The target is a DNA base-flipping protein.

Target sequence: MDNHDSFPQRVYQILAAIPEGYVTTYGDIALLAGSPRAARQVGGVLKRLPEGSRLPWHRVVNRMGLLSLTGPDFLRQRAALVAEGIPVSGDGQIDMARYRWRI

Starting nanobody binder, numbered sequentially along the chain: EVQLVESGGGLVQPGGSLRLSCAASGRTSSIIISAWYRQAPGKGRELVAGISSGGFIFYADSVKGRFTISRDNAKNTLYLQMNSLRPEDTAVYYCAAFARLPGASEDDYALVYGYWGQGTLVTVSS

In silico complex, binder last:
């Protein structure tokens, strides 16, 4: 059975699978997608998601556990994480020891 | 609507093997990815493995090399072969399917919904 999924499709599929109440990093997604050095490219793929997407892009943070978006996107991401019961500090910091998706 | 029913859980000794099954029914053609998750007592739900409709497969690091996800499209059944089981694999294992909503185009990831089974218990103890 051949795999025909492109890198963006693999990112979307992994994104869909991130469990509620957890976060992962751009690097973790890149690793799972089979391109472990492609964390920046994961960021690009996420930026191209349609505005109405129900894929959980909000569950993706940088390797330091910080929300890397700014302005209105930061506020949307923080609100979505808090709604899932994930505390986010004023600086956008998450307790990765507790909330990082174990992959 | 998609319905998922897991089976195959049980008690097994460390080093043993189990095969989990997840039978899917309903709008199965709309599924874009199927996955196994697990939740140990007092812990959060974590990914175990996933397989896309296009055949892309991924595993959590903790199970890589020991577990194999597969599916039988004719039977609409997802499998998880678990080998070299360890006590830390003890958990309730959940089957999940992520599907496009009715009427969404094939490329419209904006309209995706997740369906979950009731879970099957795997206990690995010496």
């Amino acid at each position: 059975m051949d795999n025909h999924d492109s890198f963006p499709q693999r990112v979307y599929q992994i994104l869909a699978a991130i469990p509620e109440g957890y976060v992962t990093t751009y690097g973790d997604i890149a690793l799972l997608a089979g391109s472990p050095r492609a964390a920046r490219q994961v960021g690009g793929v996420l930026k191209r998601l349609p505005e109405g997407s129900r894929l959980p892009w909000h569950r993706v943070v940088n390797r330091m556990g910080l929300l890397s978006l700014t302005g209105p996107d930061f506020l949307r991401q923080r609100a979505a994480l808090v709604a899932e019961g994930i505390p986010v500090s004023g600086d956008g910091q998450i307790d990765m020891a507790r909330y990082r998706w174990r992959i | 609507e998609v319905q998922l029913v897991e089976s195959g859980g049980g008690l097994v000794q460390p080093g043993g093997s189990l095969r989990l099954s997840c039978a899917a029914s309903g709008r199965t053609s709309s599924i874009i990815i199927s996955a196994w998750y697990r939740q140990a007592p007092g812990k959060g739900r974590e990914l175990v493995a996933g397989i896309s409709s296009g055949g892309f497969i991924f595993y959590a690091d903790s199970v890589k090399g020991r577990f194999t996800i597969s599916r039988d499209n004719a039977k609409n059944t997802l499998y998880l072969q678990m080998n070299s089981l360890r006590p830390e694999d003890t958990a309730v294992y959940y089957c999940a399917a992520f599907a496009r909503l009715p009427g969404a185009s094939e490329d419209d990831y904006a309209l995706v919904y997740g369906y979950w089974g009731q879970g099957t218990l795997v206990t690995v103890s010496s």

All structures and binding effects described here are computed predictions, and none has been measured in a laboratory.

Trial 1: What does F56Q, in the binder's CDR2, do to the starting design?

Prediction: The mutation is predicted to be severely damaging. F56 lies against target R10, I14 and A33, and with glutamine there the binder has no reliable placement. A polar amide is probably a poor substitute for a ring on this largely nonpolar patch. The starting design remains the incumbent, the best so far and the basis for the next trial.

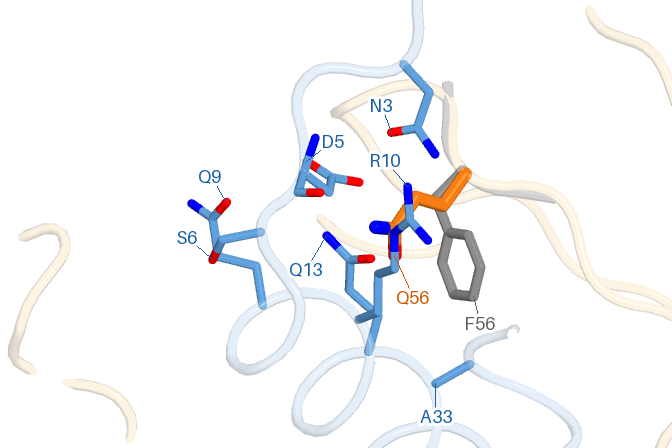
F56Q is overlaid on the earlier pose near target R10, Q13 and A33, with the old side chain gray, the new one orange and target residues blue. Dashes in these pictures mark polar contacts in a single prediction; some don't hold up in repeat predictions, and the text doesn't count them.

Trial 2: How do G54T and F56R in CDR2 fare together with F98I in CDR3?

Prediction: Together they are predicted to be highly damaging, and are dropped. In the incumbent, binder G54 grazes the target's N-terminal residues, F56 covers target R10, I14 and A33, and F98 rests on target A16 and A17. The variant cannot be placed with confidence, and this trial alone cannot divide the blame.

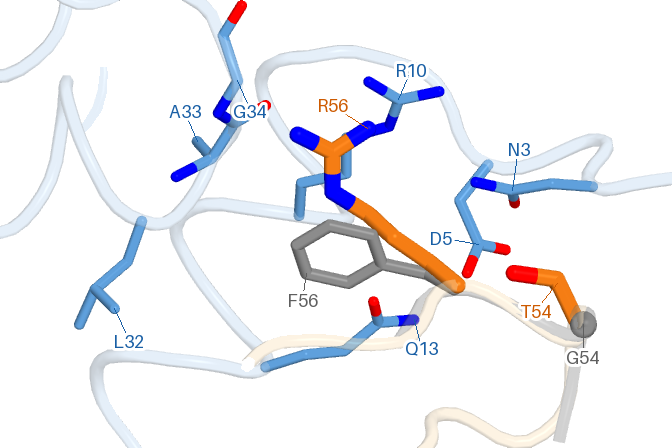
F56R and G54T are overlaid on the earlier pose beside target N3, D5, R10 and A33.

Trial 3: What if S52Y and F58I in CDR2 accompany Y109V in CDR3?

Prediction: This set is predicted to be very damaging, so the incumbent stays. Binder S52 hydrogen-bonds to target D5, F58 contacts target I14, A17 and L32, and Y109 meets target Y12 and L55. The new contacts are uncertain, but crowding at position 52 or the loss of either ring could contribute.

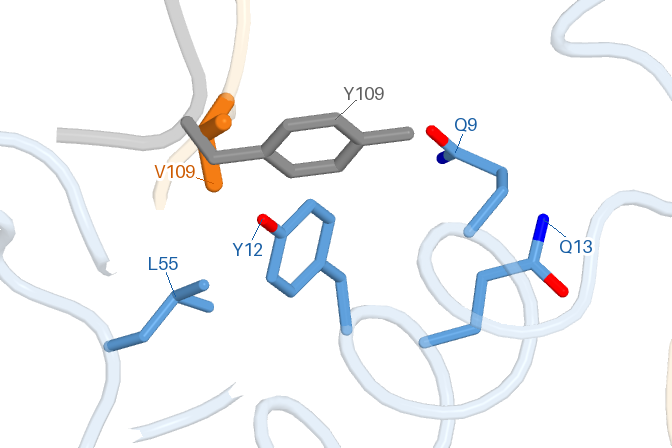
Y109V is shown with target Q9, Y12, Q13 and L55.

Trial 4: What is the effect of Y109H alone?

Prediction: Histidine is predicted to be severely damaging and is not kept. The tyrosine leans on target Y12 and L55, whereas the variant has no dependable binding position. Histidine is aromatic too, but smaller and more polar, which suggests that a ring alone is not enough here.

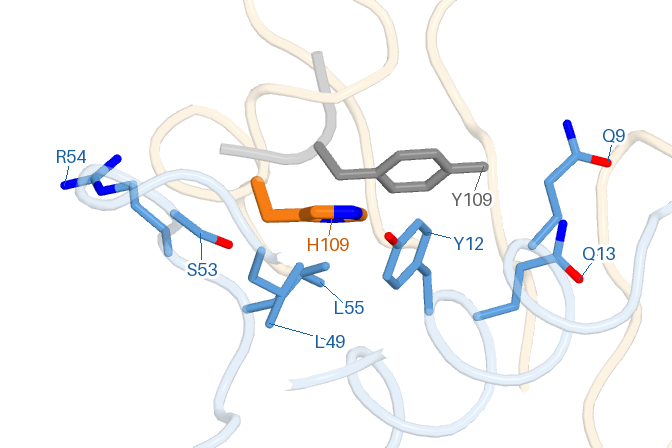
Y109H is overlaid on the earlier pose near target Y12, S53 and L55.

Trial 5: How does the binder respond to F56M?

Prediction: The change is predicted to be strongly damaging, and F56 stays. No trustworthy arrangement replaces its packing against target R10, I14 and A33. Methionine is hydrophobic but flexible, so the site may depend on the flat, rigid shape of phenylalanine.

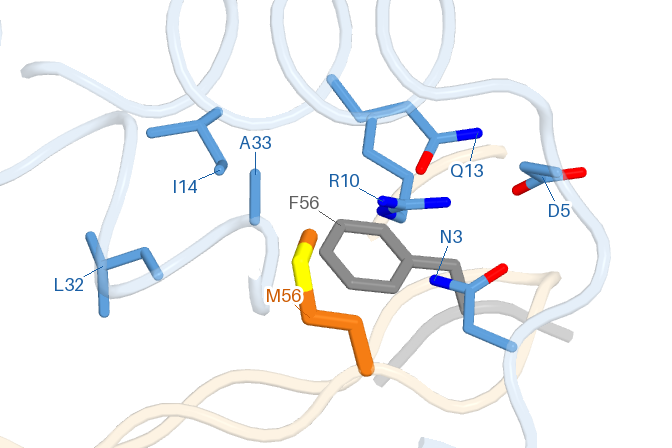
F56M appears among target R10, I14, L32 and A33.

Trial 6: What comes of I33T in CDR1 with A110D and V112E in CDR3?

Prediction: The combination is predicted to be damaging and is set aside. Binder I33 touches target Q13, A110 sits against target S53 and shares a backbone hydrogen bond with target R54, and V112 just reaches that arginine. Acidic side chains could in principle pair with it, but no reliable structure supports this. The cost of removing water from the new polar groups may outweigh any attraction.

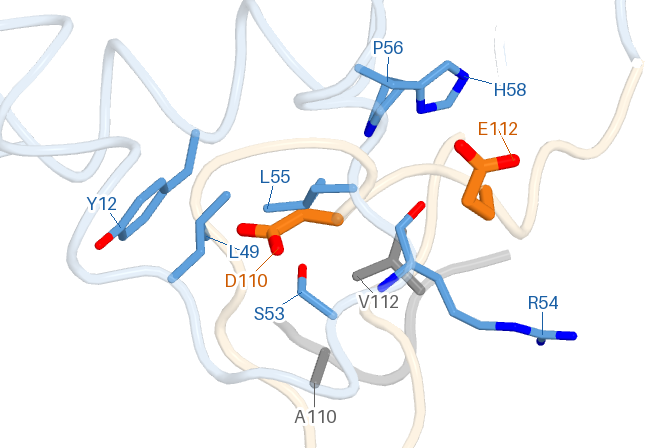
A110D and V112E are overlaid on the earlier pose by target S53, R54 and L55.

Trial 7: What happens with F56V?

Prediction: Valine is predicted to be highly damaging, leaving the incumbent in place. The variant's contacts cannot be assigned, but a short, branched side chain probably cannot span target R10, I14 and A33 as the ring does.

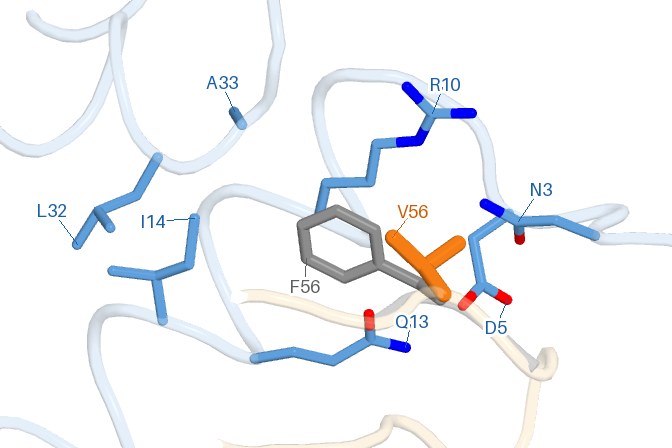
F56V is overlaid on the earlier pose facing target R10, I14 and A33.

Trial 8: How does Y109I compare with the incumbent?

Prediction: It is predicted to be damaging, though less so than histidine, and is not adopted. The tyrosine's packing against target Y12 and L55 again gives way to an uncertain placement. Isoleucine may preserve some useful hydrophobic character while lacking the tyrosine's reach.

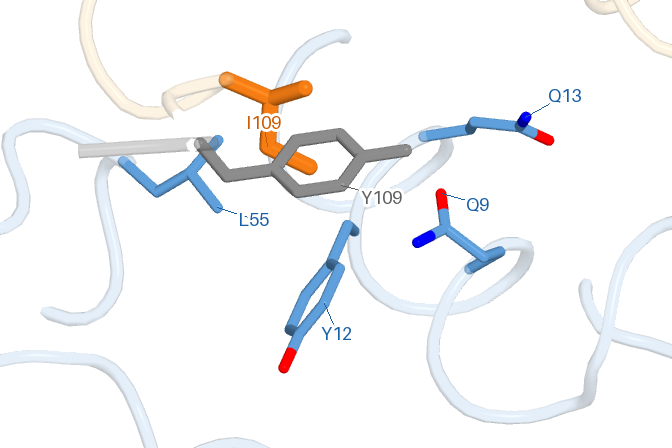
Y109I is drawn beside target Q9, Y12, Q13 and L55.

Trial 9: What does F56R do by itself?

Prediction: Even alone, it is predicted to be severely damaging, and it is discarded. No convincing complex emerges, plausibly because arginine replaces the ring's nonpolar packing with a positive charge near target R10. This could account for trial 2, leaving the effects of G54T and F98I unknown.

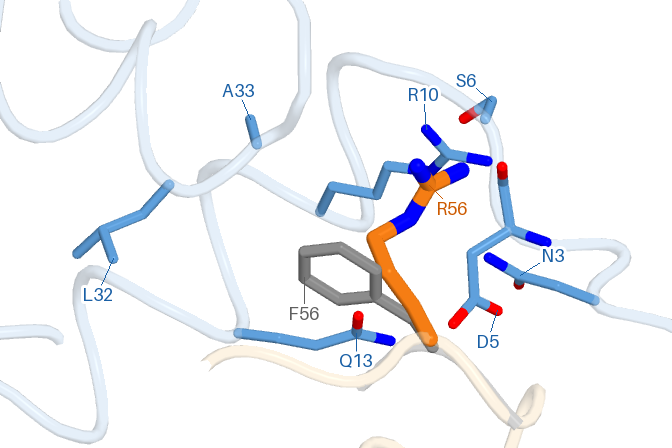
F56R is overlaid on the earlier pose near target D5, R10 and A33.

Trial 10: And what about S52Y by itself?

Prediction: Tyrosine is predicted to be very damaging here, so the incumbent holds. The small serine hydrogen-bonds to target D5 while fitting against target Q13. The variant has no well-defined placement, and its ring is probably too large for that space.

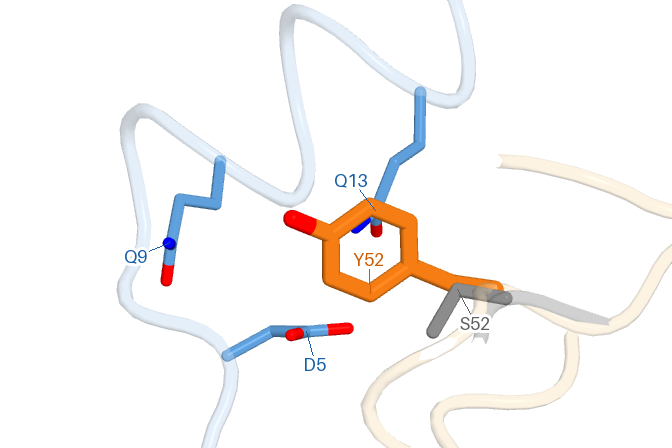
S52Y is overlaid on the earlier pose with target D5, Q9 and Q13.

Trial 11: What follows from F58L in CDR2?

Prediction: The mutation is predicted to be strongly damaging and is not retained. F58 covers a hydrophobic patch formed by target I14, A17 and L32, all in helices. Leucine's contacts are unresolved, but its smaller, branched side chain may fill the patch poorly.

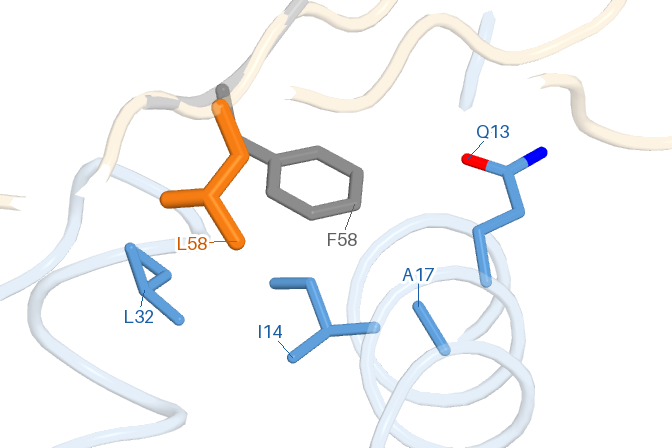
F58L is overlaid on the earlier pose against target I14, A17 and L32.

Trial 12: How do I33V in CDR1, S52T in CDR2 and L111G in CDR3 act together?

Prediction: They are predicted to be highly advantageous, and this variant becomes the incumbent. V33 and T52 keep their predecessors' contacts with target Q13, and T52 retains the hydrogen bond to target D5. G111 brushes target R54 and L55, where leucine made no consistent contact.

Elsewhere, binder I32 gains packing and a backbone hydrogen bond with target Q13, and binder L47 reaches target L32. Binder F56 loses its packing against target I14, as does A110 against target S53. Glycine may let CDR3 settle differently, but no single mutation can be given the credit.

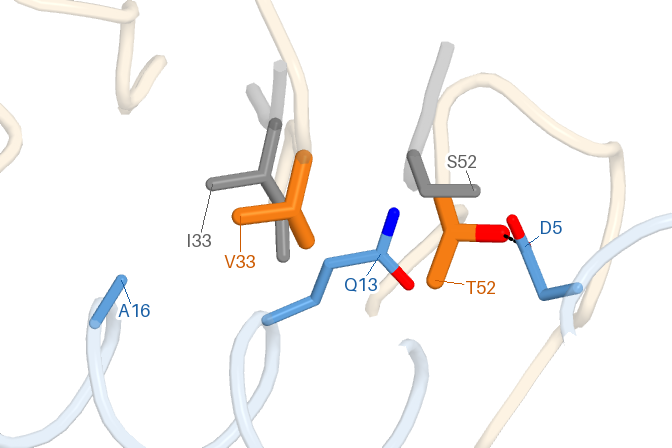
S52T and I33V are shown with target D5, Q13 and A16.

Trial 13: What is the result of T52I and G55A in CDR2 plus V112L in CDR3?

Prediction: The trio is predicted to be severely damaging and is dropped. In the incumbent, T52 hydrogen-bonds to target D5, G55 skims the same residue, and V112 nestles against target A16 and L55. The variant lacks a reliable placement, perhaps through the lost hydroxyl, the added bulk or both.

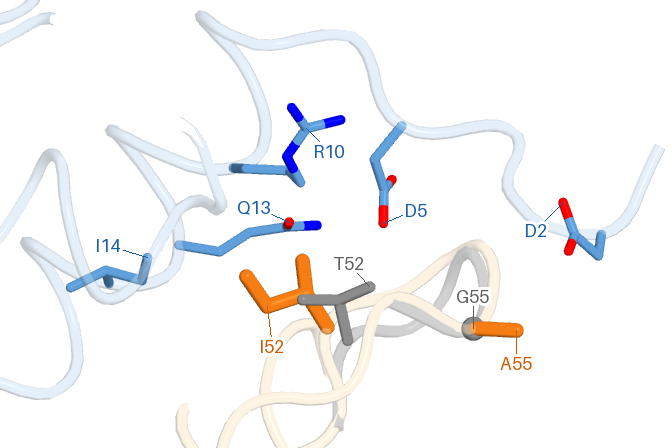
T52I and G55A are overlaid on the earlier pose near target D5, R10 and Q13.

Trial 14: What does Y113T in CDR3 do?

Prediction: Threonine is predicted to be advantageous and joins the incumbent. Neither the old residue nor the new one makes a lasting contact with the target, so the contacts do not explain the gain.

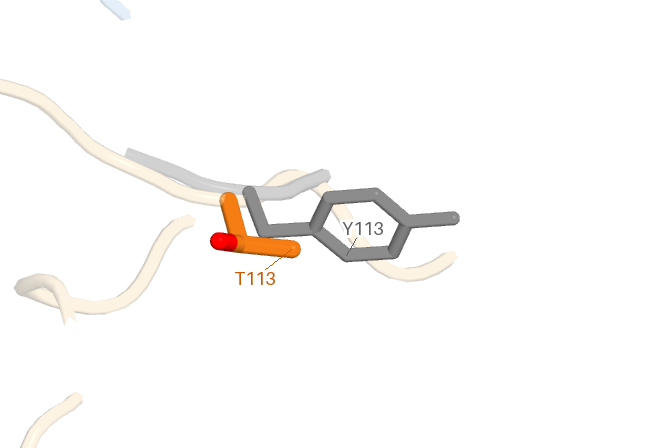
Y113T is shown with no target residue close enough to be drawn.

Trial 15: How does T52I fare alone?

Prediction: This single mutation is predicted to be highly damaging, so T52 stays. The variant cannot be positioned confidently. Isoleucine is branched like threonine but is larger and has no hydroxyl to offer target D5. Taken with S52Y, this suggests that the position needs both small size and a hydrogen-bond donor.

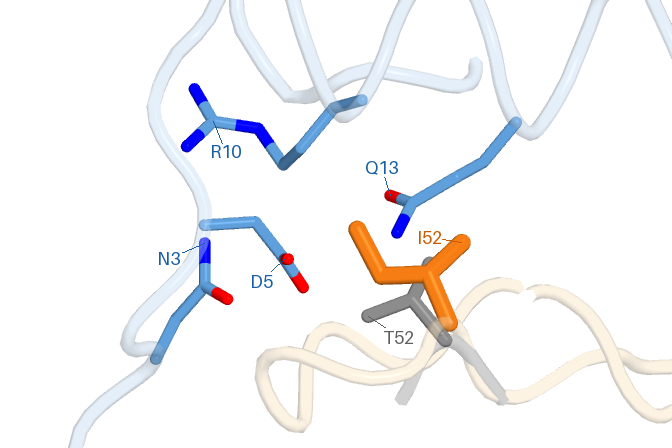
T52I is overlaid on the earlier pose beside target N3, D5, R10 and Q13.

Trial 16: What does F58L do in the present incumbent?

Prediction: Once again it is predicted to be strongly damaging and is rejected. F58 now rests on target I14 and L32, and leucine leaves the binding arrangement uncertain. The same result in two backgrounds suggests that this patch needs the ring's broad surface.

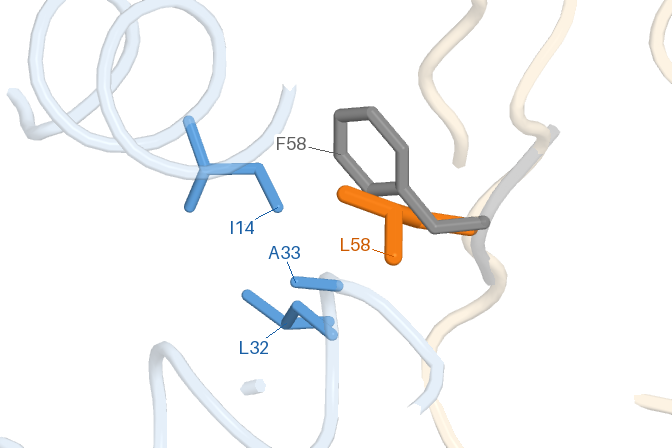
F58L is overlaid on the earlier pose by target I14, L32 and A33.

Trial 17: What is the effect of I32L in CDR1?

Prediction: Leucine is predicted to be damaging and is not carried forward. Binder I32 presses against target Q13 and hydrogen-bonds to it through the backbone, whereas leucine only grazes it. Binder Y109 gains a hydrogen bond to target Q13, but binder G54 loses its backbone bond to target D5. The two side chains are the same size, so the difference probably lies in how their branching fits the surface.

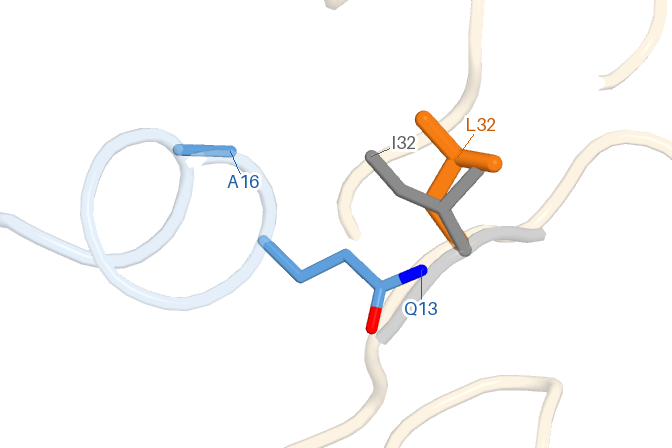
I32L is drawn with target Q13 and A16.

Trial 18: What is the effect of I32W at the same position?

Prediction: Tryptophan is predicted to be advantageous and enters the incumbent. It keeps the packing and backbone hydrogen bond with target Q13 and extends to target Y12, A16 and L55. Binder R45 also gains packing against target Y22, and binder E106 a hydrogen bond to target Q9. The broad indole probably helps by bridging the target's helix and neighboring loop while preserving the bond that leucine loses.

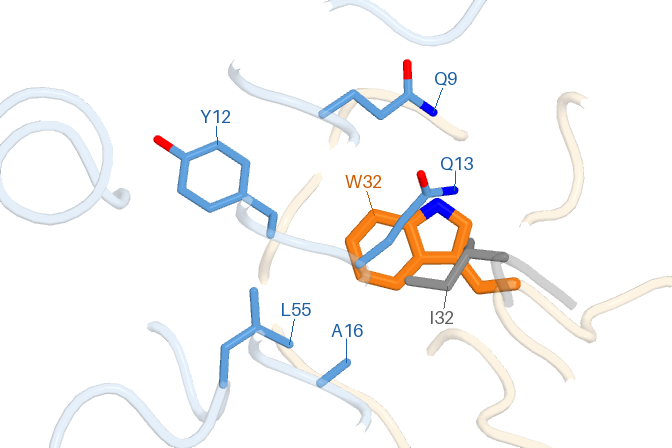
I32W appears among target Y12, Q13, A16 and L55.

Which design is best overall?

The design from trial 18, carrying I32W, I33V, S52T, L111G and Y113T, is predicted to be far better than the start, and its interface is modelled with confidence.

Final sequence: EVQLVESGGGLVQPGGSLRLSCAASGRTSSIWVSAWYRQAPGKGRELVAGITSGGFIFYADSVKGRFTISRDNAKNTLYLQMNSLRPEDTAVYYCAAFARLPGASEDDYAGVTGYWGQGTLVTVSS

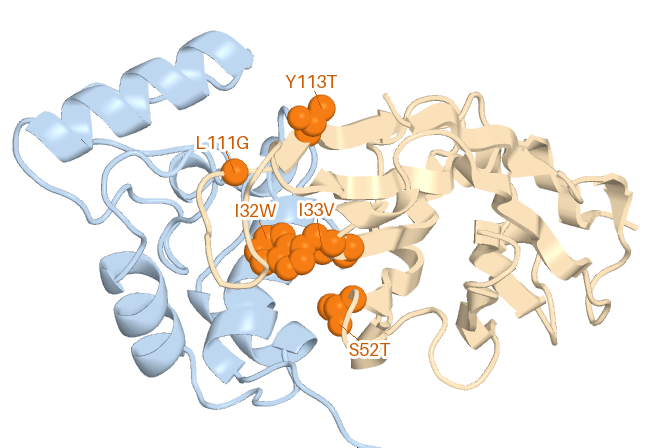
The whole final complex has the target in pale blue and the binder in pale orange, with side chains that differ from the start as orange spheres.

What does this target want from a binder?

The predictions favor broad aromatic side chains against the target's helices: binder F56 on target R10 and A33, F58 on target I14 and L32, Y109 on target Y12, and W32 across target Y12, Q13, A16 and L55. At binder position 52 they favor a small hydroxyl-bearing residue that can hydrogen-bond to target D5. V33, T52 and G111 are supported only as a group, while T113 helps for reasons the contacts do not reveal.

The modelled interface also includes binder F98 and V112 around target A16, and a backbone bond from binder A110 to target R54. Framework residues Y37, R45, L47 and D61 hydrogen-bond to target A17, Y22, R102 and I103, respectively. No trial tests these binder positions individually.

The predictions argue against trading the rings at 56, 58 and 109 for aliphatic or more polar side chains, against tyrosine or isoleucine at 52, and against leucine at 32. They also disfavor the combination of threonine at 33 with acidic residues at 110 and 112. On this target, they favor matching the shape of each patch as well as its hydrophobic character.